# Replacements in a nanobody against bacterial ThiF

The target was the bacterial thiamine biosynthesis protein ThiF: MMDGFDLNSALVCEGIIGDGCGGGRVFFVEDETLKTFDPLTKSSTLLLEGIVDALSVSKKACIITISTKSQEIKYDLSLLQQI

The starting binder was a 126-residue nanobody: EVQLLESGGGLVQAGDSLRLSCAASGRTSSLYSIGWFRQAPGKEREFVAAIIFIGGLTYYADSVKGRFTISRDNAKNTVYLQMNSLKPEDTAIYYCAADSKSPFSLLEGDEPPDYWGQGTQVTVSS

Predicted starting complex, target first:
């Protein structure tokens, strides 16, 4: 067994309540896909596909920033689209 | 091909603490989460707590929040449930469960967990 249960906290962030959009939700990249989980509704939603080699995900206000090996991707939660 | 084995159950008095262990074996790298459910006599099985391996996020049922803590030991492939300030209402068979479908599937609850342990009895006397 290599490392047991793997954790990659760089690929997950939580929305701060009161900081623009998405407060209280979890934003994460898994299976080349940006997703969000709402702990209140207990549901996940796909936001953006095709995210190859993600290294980190962060949120400020309504903007999700994903760093990859080749580029930086920005997703606007208020518009629900990549910008 | 994942096996889960619970341990640590027993008979305790109200106010006592108890720690349950869930040892995972087999293809544990495929798991997204491990959690705990419980079933009291005559009641449906209910969610207690889960740990989501991406980010190490933890979630709890309202009835145990502040009293129970879920944690993990990656070197031992083991998840723990620390149960403090136990009440007679916590009496149940506690089941470890694991899921490999998606990171939050244990919480979403739209399908049964992929793997279950055999359960360990916790009895809290007043």
């Amino acid at each position: 067994m290599m490392d047991g249960f793997d954790l990659n906290s760089a690929l997950v962030c939580e929305g701060i309540i009161g900081d623009g959009c998405g407060g209280g939700r979890v934003f994460f990249v898994e299976d080349e896909t940006l997703k969000t989980f709402d702990p209140l509704t207990k549901s996940s939603t796909l936001l953006l596909e095709g995210i190859v080699d993600a290294l980190s995900v962060s949120k400020k206000a309504c903007i999700i920033t994903i760093s990859t090996k080749s580029q930086e991707i920005k997703y606007d939660l208020s518009l629900l689209q990549q910008i | 091909e994942v096996q889960l084995l619970e341990s640590g159950g027993g008979l305790v008095q109200a106010g006592d603490s108890l720690r349950l262990s869930c040892a995972a074996s087999g293809r544990t790298s495929s798991l997204y989460s491990i959690g705990w459910f419980r079933q009291a006599p005559g009641k449906e099985r209910e969610f207690v707590a889960a740990i989501i391996f991406i980010g190490g996020l933890t979630y709890y049922a309202d009835s145990v929040k502040g009293r129970f803590t879920i944690s993990r030991d990656n070197a031992k492939n083991t998840v723990y449930l620390q149960m403090n300030s136990l009440k007679p209402e916590d009496t149940a068979i506690y089941y470890c469960a694991a899921d490999s479908k998606s990171p939050f599937s244990l919480l979403e609850g739209d399908e049964p967990p992929d793997y279950w342990g055999q359960g360990t009895q916790v009895t809290v006397s007043s």

Every complex here was modelled and every binding outcome predicted; nothing was measured. Numbering runs sequentially along each chain, without an antibody scheme, and residues belong to the nanobody unless marked as the target's.

The site combined a stretch of loop near the target's N-terminus, including Asp3, Phe5, Asp6 and Leu7, with target strands presenting Val26, Phe28 and Phe37 alongside polar Glu30 and Ser44. In the starting model, CDR1, CDR2 and framework residues gathered around target Phe5, while CDR3 lay against the strands. Each mutant was compared with its parent sequence, the best design up to that point.

## G26N

According to the prediction, the G26N mutant bound about as well as the parent sequence. Gly26 in CDR1 had no steady target contact, and asparagine only grazed target Asp3. The parent sequence stayed as it was.

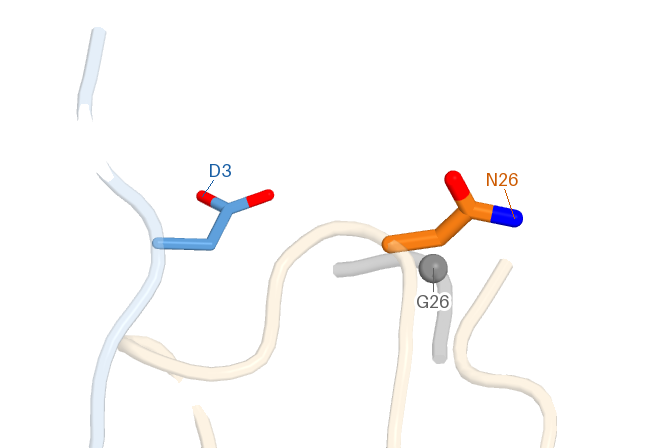
G26N beside target Asp3, with the old side chain gray, the new one orange and the target blue. Only one of the repeated predictions is pictured each time, with dashes for its possible hydrogen bonds; only those that persist from model to model count as bonds in the text.

## Y32K and E108W

What Y32K with E108W did to predicted binding was reduce it sharply. Tyr32 in CDR1 had packed against and hydrogen-bonded to target Glu30, while Glu108 in CDR3 had hydrogen-bonded to target Ser44. The mutant could not be placed reliably and was dropped, with neither replacement's effect isolated.

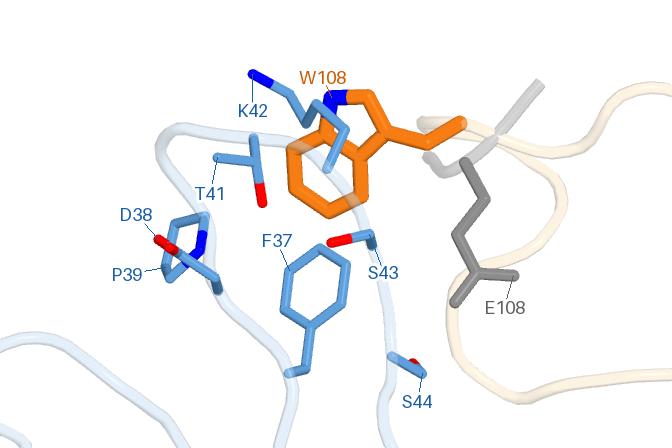
E108W laid onto the earlier design's pose, near target Phe37, Lys42 and Ser44.

## Y32E and I34W

Here Y32E and I34W, both in CDR1, were examined. Modelled binding was greatly diminished. Tyr32 had contacted target Glu30, and Ile34 target Phe5; the mutant had no trustworthy pose and was discarded. Repulsion between glutamates and crowding by tryptophan were both plausible causes.

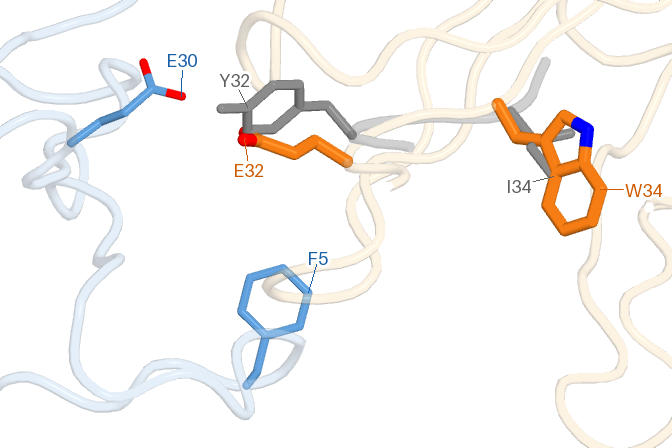
Y32E and I34W with target Phe5 and Glu30.

## F104I

Predicted affinity after F104I was much reduced. Phe104 in CDR3 had rested on target Val26, Phe28 and Phe37, and no convincing complex emerged with isoleucine. A branched side chain probably covered this hydrophobic patch less well than a flat ring. Phe104 stayed.

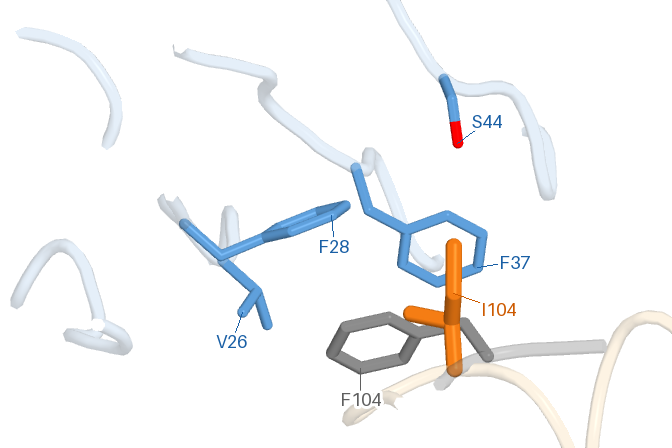
F104I with target Val26, Phe28, Phe37 and Ser44.

## G26N and P103A

The mutant combining G26N and P103A was predicted to bind better than the parent sequence. Asn26 again only brushed target Asp3. In CDR3, Pro103 had packed against target Phe28 and Glu30; alanine kept the former contact and made a backbone hydrogen bond to the latter residue. Elsewhere, Ser29 and Asn77 gained hydrogen bonds to the target's N-terminal backbone and Asn74 reached target Leu7, while Tyr32 lost its hydrogen bond.

Since G26N alone had been neutral, P103A was the likelier contributor, perhaps because alanine has the backbone NH that proline lacks. Both replacements were carried forward.

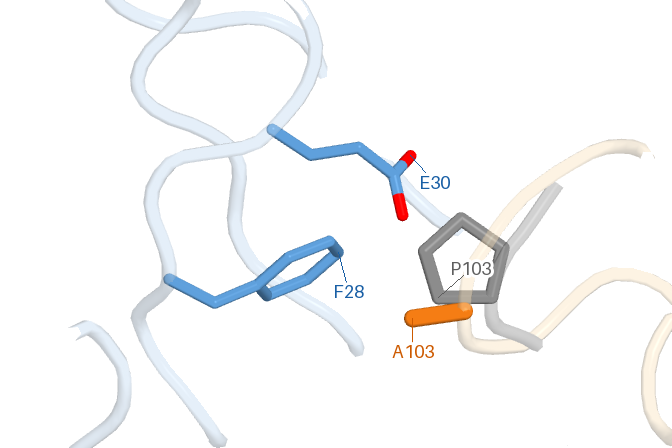
P103A with target Phe28 and Glu30.

## E108W

What E108W did on its own was severely weaken computed binding. Glu108 had hydrogen-bonded to both the backbone and side chain of target Ser44, and the mutant found no dependable pose. Tryptophan is bulky and cannot accept hydrogen bonds as a carboxylate does, which probably explained the loss. Glu108 was retained.

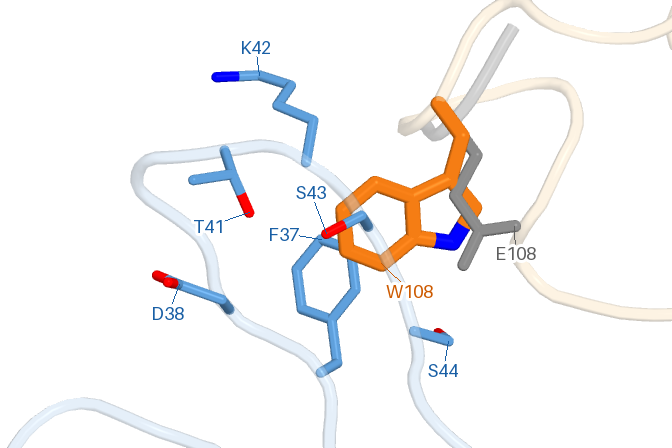
E108W laid onto the earlier design's pose, near target Phe37, Ser43 and Ser44.

## Y32K

Here Y32K was examined alone, and it enhanced predicted binding. Tyr32 by now only packed against target Glu30. Lysine preserved that contact and added salt bridges to target Glu30 and Asp31, so a flexible cation appeared to suit this acidic pair. Ile54 gained contact with target Leu11, while it and Ala103 left target Phe28.

Y32K joined the parent sequence. In hindsight, E108W had probably caused the loss when the two were paired.

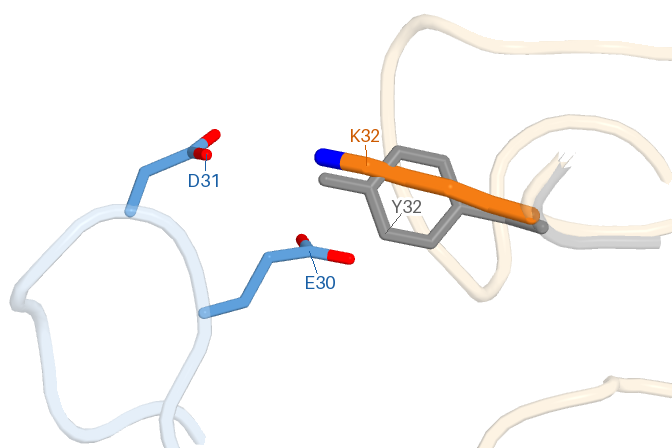
Y32K with target Glu30 and Asp31.

## F53T and F104G

Expected affinity after F53T with F104G was far lower. Phe53 in CDR2 had touched target Phe5, and Phe104 had covered the hydrophobic strand patch. With an aromatic ring removed from each part of the site, the pose became uncertain. The pair was dropped, and the loss could not be apportioned.

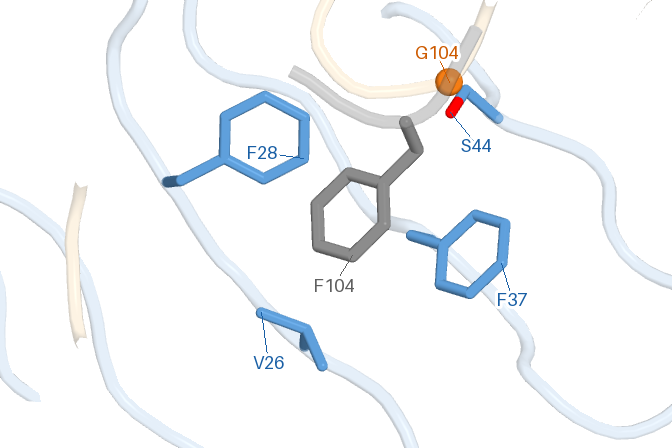
F104G laid onto the earlier design's pose, with target Val26, Phe28 and Phe37.

## G55D

According to the prediction, G55D bound worse than the parent sequence. Gly55 in CDR2 had lightly touched target Asn8, Ser9 and Val12. Aspartate pressed against target Val12, but Ile54 lost target Leu11 and Val12, and Thr28 lost a hydrogen bond to target Gly4. A charged side chain may have crowded this partly hydrophobic spot. Glycine stayed.

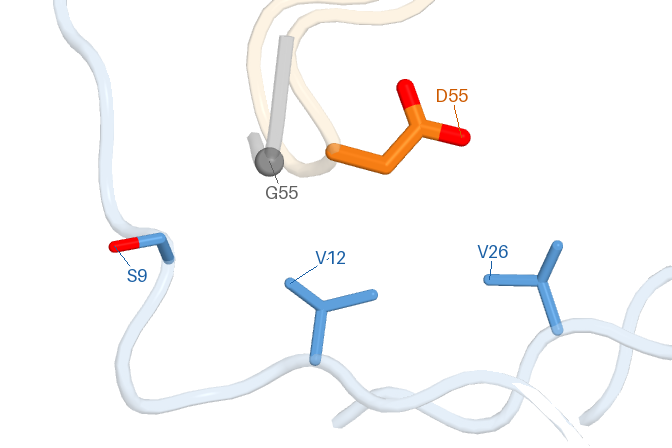
G55D with target Ser9, Val12 and Val26.

## I54R

What I54R did to modelled binding was improve it. Ile54 in CDR2 had sat against target Leu11 and Val12. Arginine instead lay along target Asp6 and Asn8, forming a salt bridge with the aspartate, and Ser29 gained hydrogen bonds to target Asp3. These polar interactions apparently outweighed the lost hydrophobic packing. I54R was carried forward.

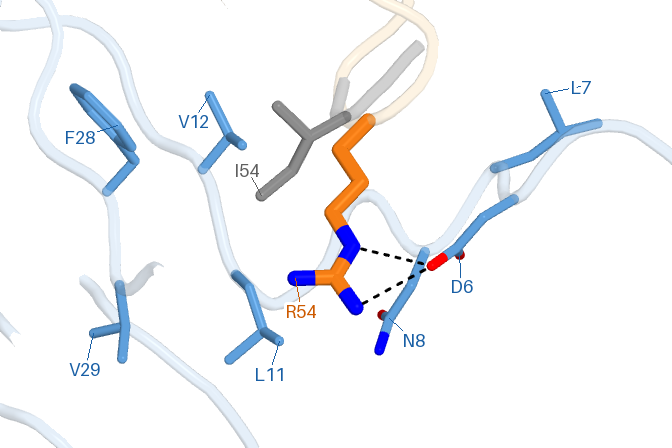
I54R with target Asp6, Asn8, Leu11 and Val12.

## R27K

Here R27K in CDR1 was examined, and predicted binding was essentially unaffected. Arg27 had made a backbone hydrogen bond to target Asp3, which lysine scarcely touched. Ser29 also lost its bonds to that aspartate, suggesting that they contributed little. The replacement was not adopted.

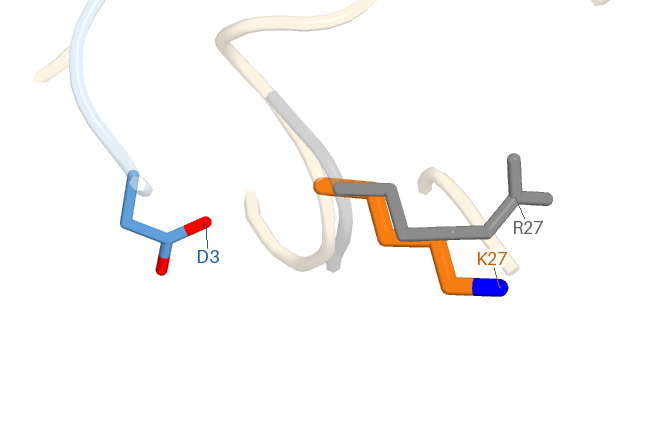
R27K with target Asp3.

## S29W

Computed affinity after S29W was about unchanged. Tryptophan at this CDR1 position kept serine's backbone bond to target Gly4, but traded the hydrogen bonds to target Asp3 for packing against target Met1 and Met2. Arg27 and Asn77 also lost their bonds to target Asp3. Gains and losses may have cancelled, and Ser29 remained.

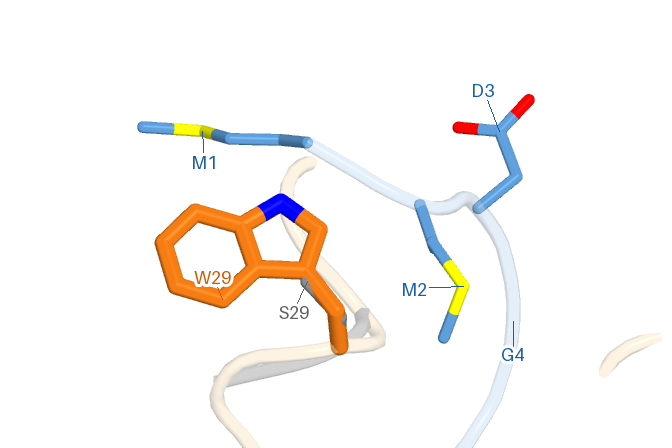
S29W with target Met1, Met2, Asp3 and Gly4.

## N26G and R54I

The mutant carrying N26G and R54I was predicted to bind worse than the parent sequence. Both restored starting residues. Gly26 gave up a faint contact with target Asp3, while Ile54 returned to target Leu11 and Val12 at the cost of the salt bridge to target Asp6. The earlier single replacements pointed to position 54 as the likely cause. Neither reversion was kept.

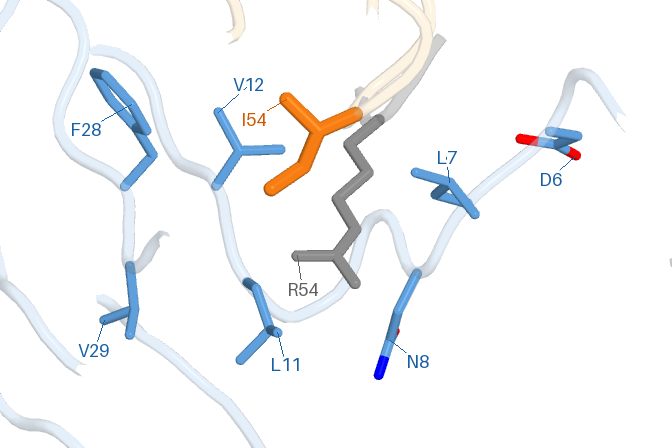
R54I with target Asp6, Asn8, Leu11 and Val12.

## F104V

What F104V did to predicted binding was reduce it. Valine still touched target Phe28 and Phe37 but no longer reached target Val26, consistent with a side chain too small for the patch. The contacts did not explain why isoleucine had cost more, though its parent sequence was different. Phe104 was kept.

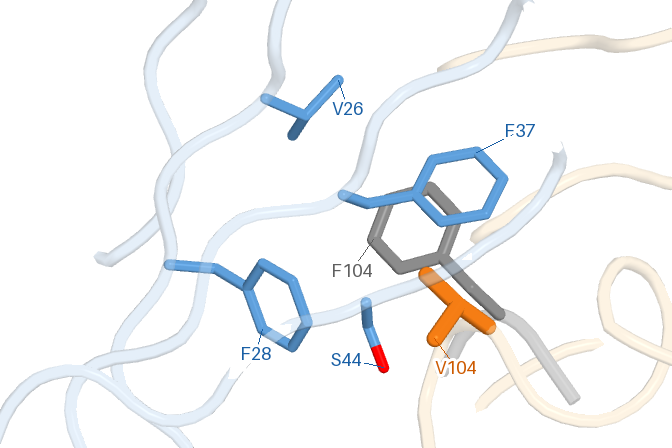
F104V with target Val26, Phe28, Phe37 and Ser44.

## F53R

Here F53R was examined, and it greatly diminished computed binding. Phe53 had packed against target Phe5 and Leu7. Arginine retained only the first of these, although it added a backbone hydrogen bond to target Asp6. Ile51 gained contact with target Phe5 as Ala24 lost it, and Arg27 and Thr28 lost their bonds to target Asp3. A charge probably disturbed this hydrophobic cluster, and the mutant was set aside.

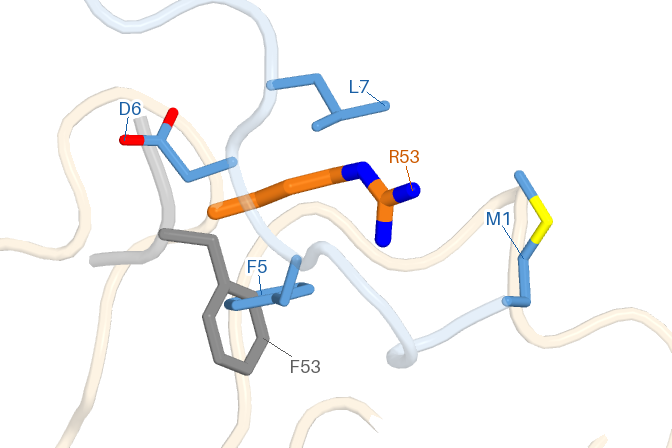
F53R with target Met1, Phe5, Asp6 and Leu7.

## F104N

Modelled affinity after F104N was sharply reduced, and no reliable pose remained. A small polar amide was presumably a poor substitute for the ring against target Val26, Phe28 and Phe37. The parent sequence stood.

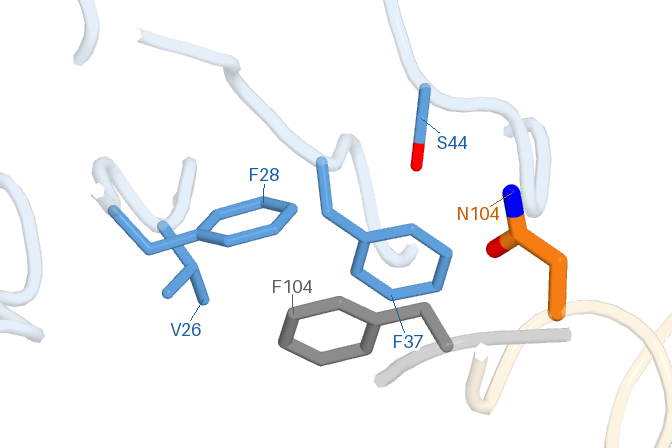
F104N laid onto the earlier design's pose, with target Val26, Phe28 and Phe37.

## I34T

According to the prediction, I34T bound far worse than the parent sequence. Ile34 had packed against target Phe5, whereas threonine made no consistent target contact. Ala24 lost that ring too, and Arg27 and Thr28 lost their backbone bonds to target Asp3. The smaller, more polar side chain likely loosened the pocket, and it was not kept.

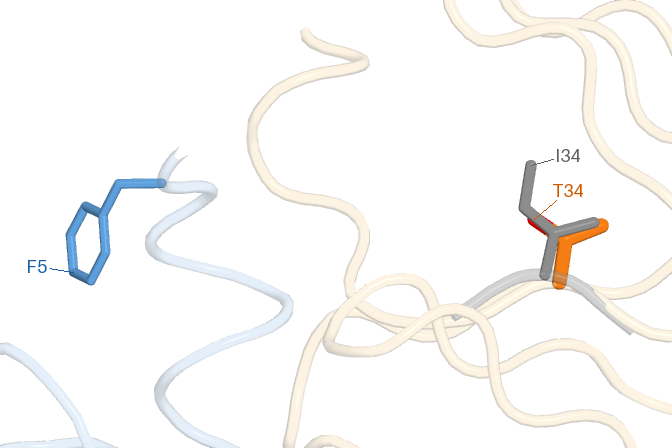
I34T with target Phe5.

## The final design and what the predictions favored

The best design carried G26N, Y32K, I54R and P103A, had a confidently modelled interface, and was predicted to bind far better than the start.

Its sequence was: EVQLLESGGGLVQAGDSLRLSCAASNRTSSLKSIGWFRQAPGKEREFVAAIIFRGGLTYYADSVKGRFTISRDNAKNTVYLQMNSLKPEDTAIYYCAADSKSAFSLLEGDEPPDYWGQGTQVTVSS

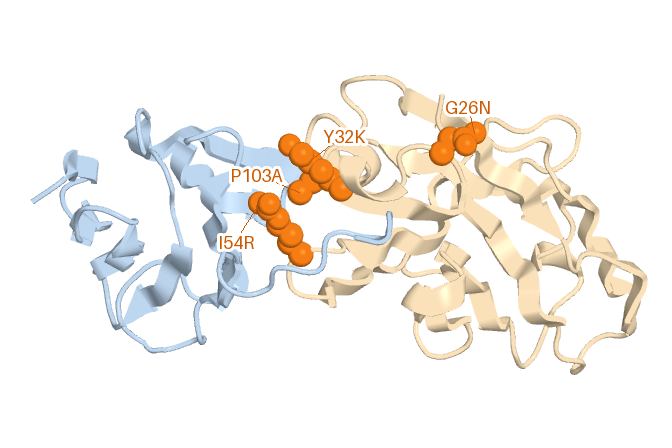
The final complex, with the target pale blue, the binder pale orange and the side chains that differ from the start as orange spheres.

The predictions favored two hydrophobic anchors. One was a pocket for target Phe5, lined by nonpolar Ile34 and aromatic Phe53 together with Ala24, Thr28 and Val79. The other was the ring of Phe104, spanning target Val26, Phe28 and Phe37.

Around these anchors, they favored matched polar partners: lysine at 32 for target Glu30 and Asp31, arginine at 54 for target Asp6, glutamate at 108 for target Ser44, and probably a free backbone NH at 103 for target Glu30. Positions 26, 27 and 29 tolerated the replacements tried, with no clear gain from any alone.

The changes to avoid, by these predictions, were smaller or polar residues at 34 and 104, arginine in place of the ring at 53, aspartate in place of Gly55, and tryptophan at 108.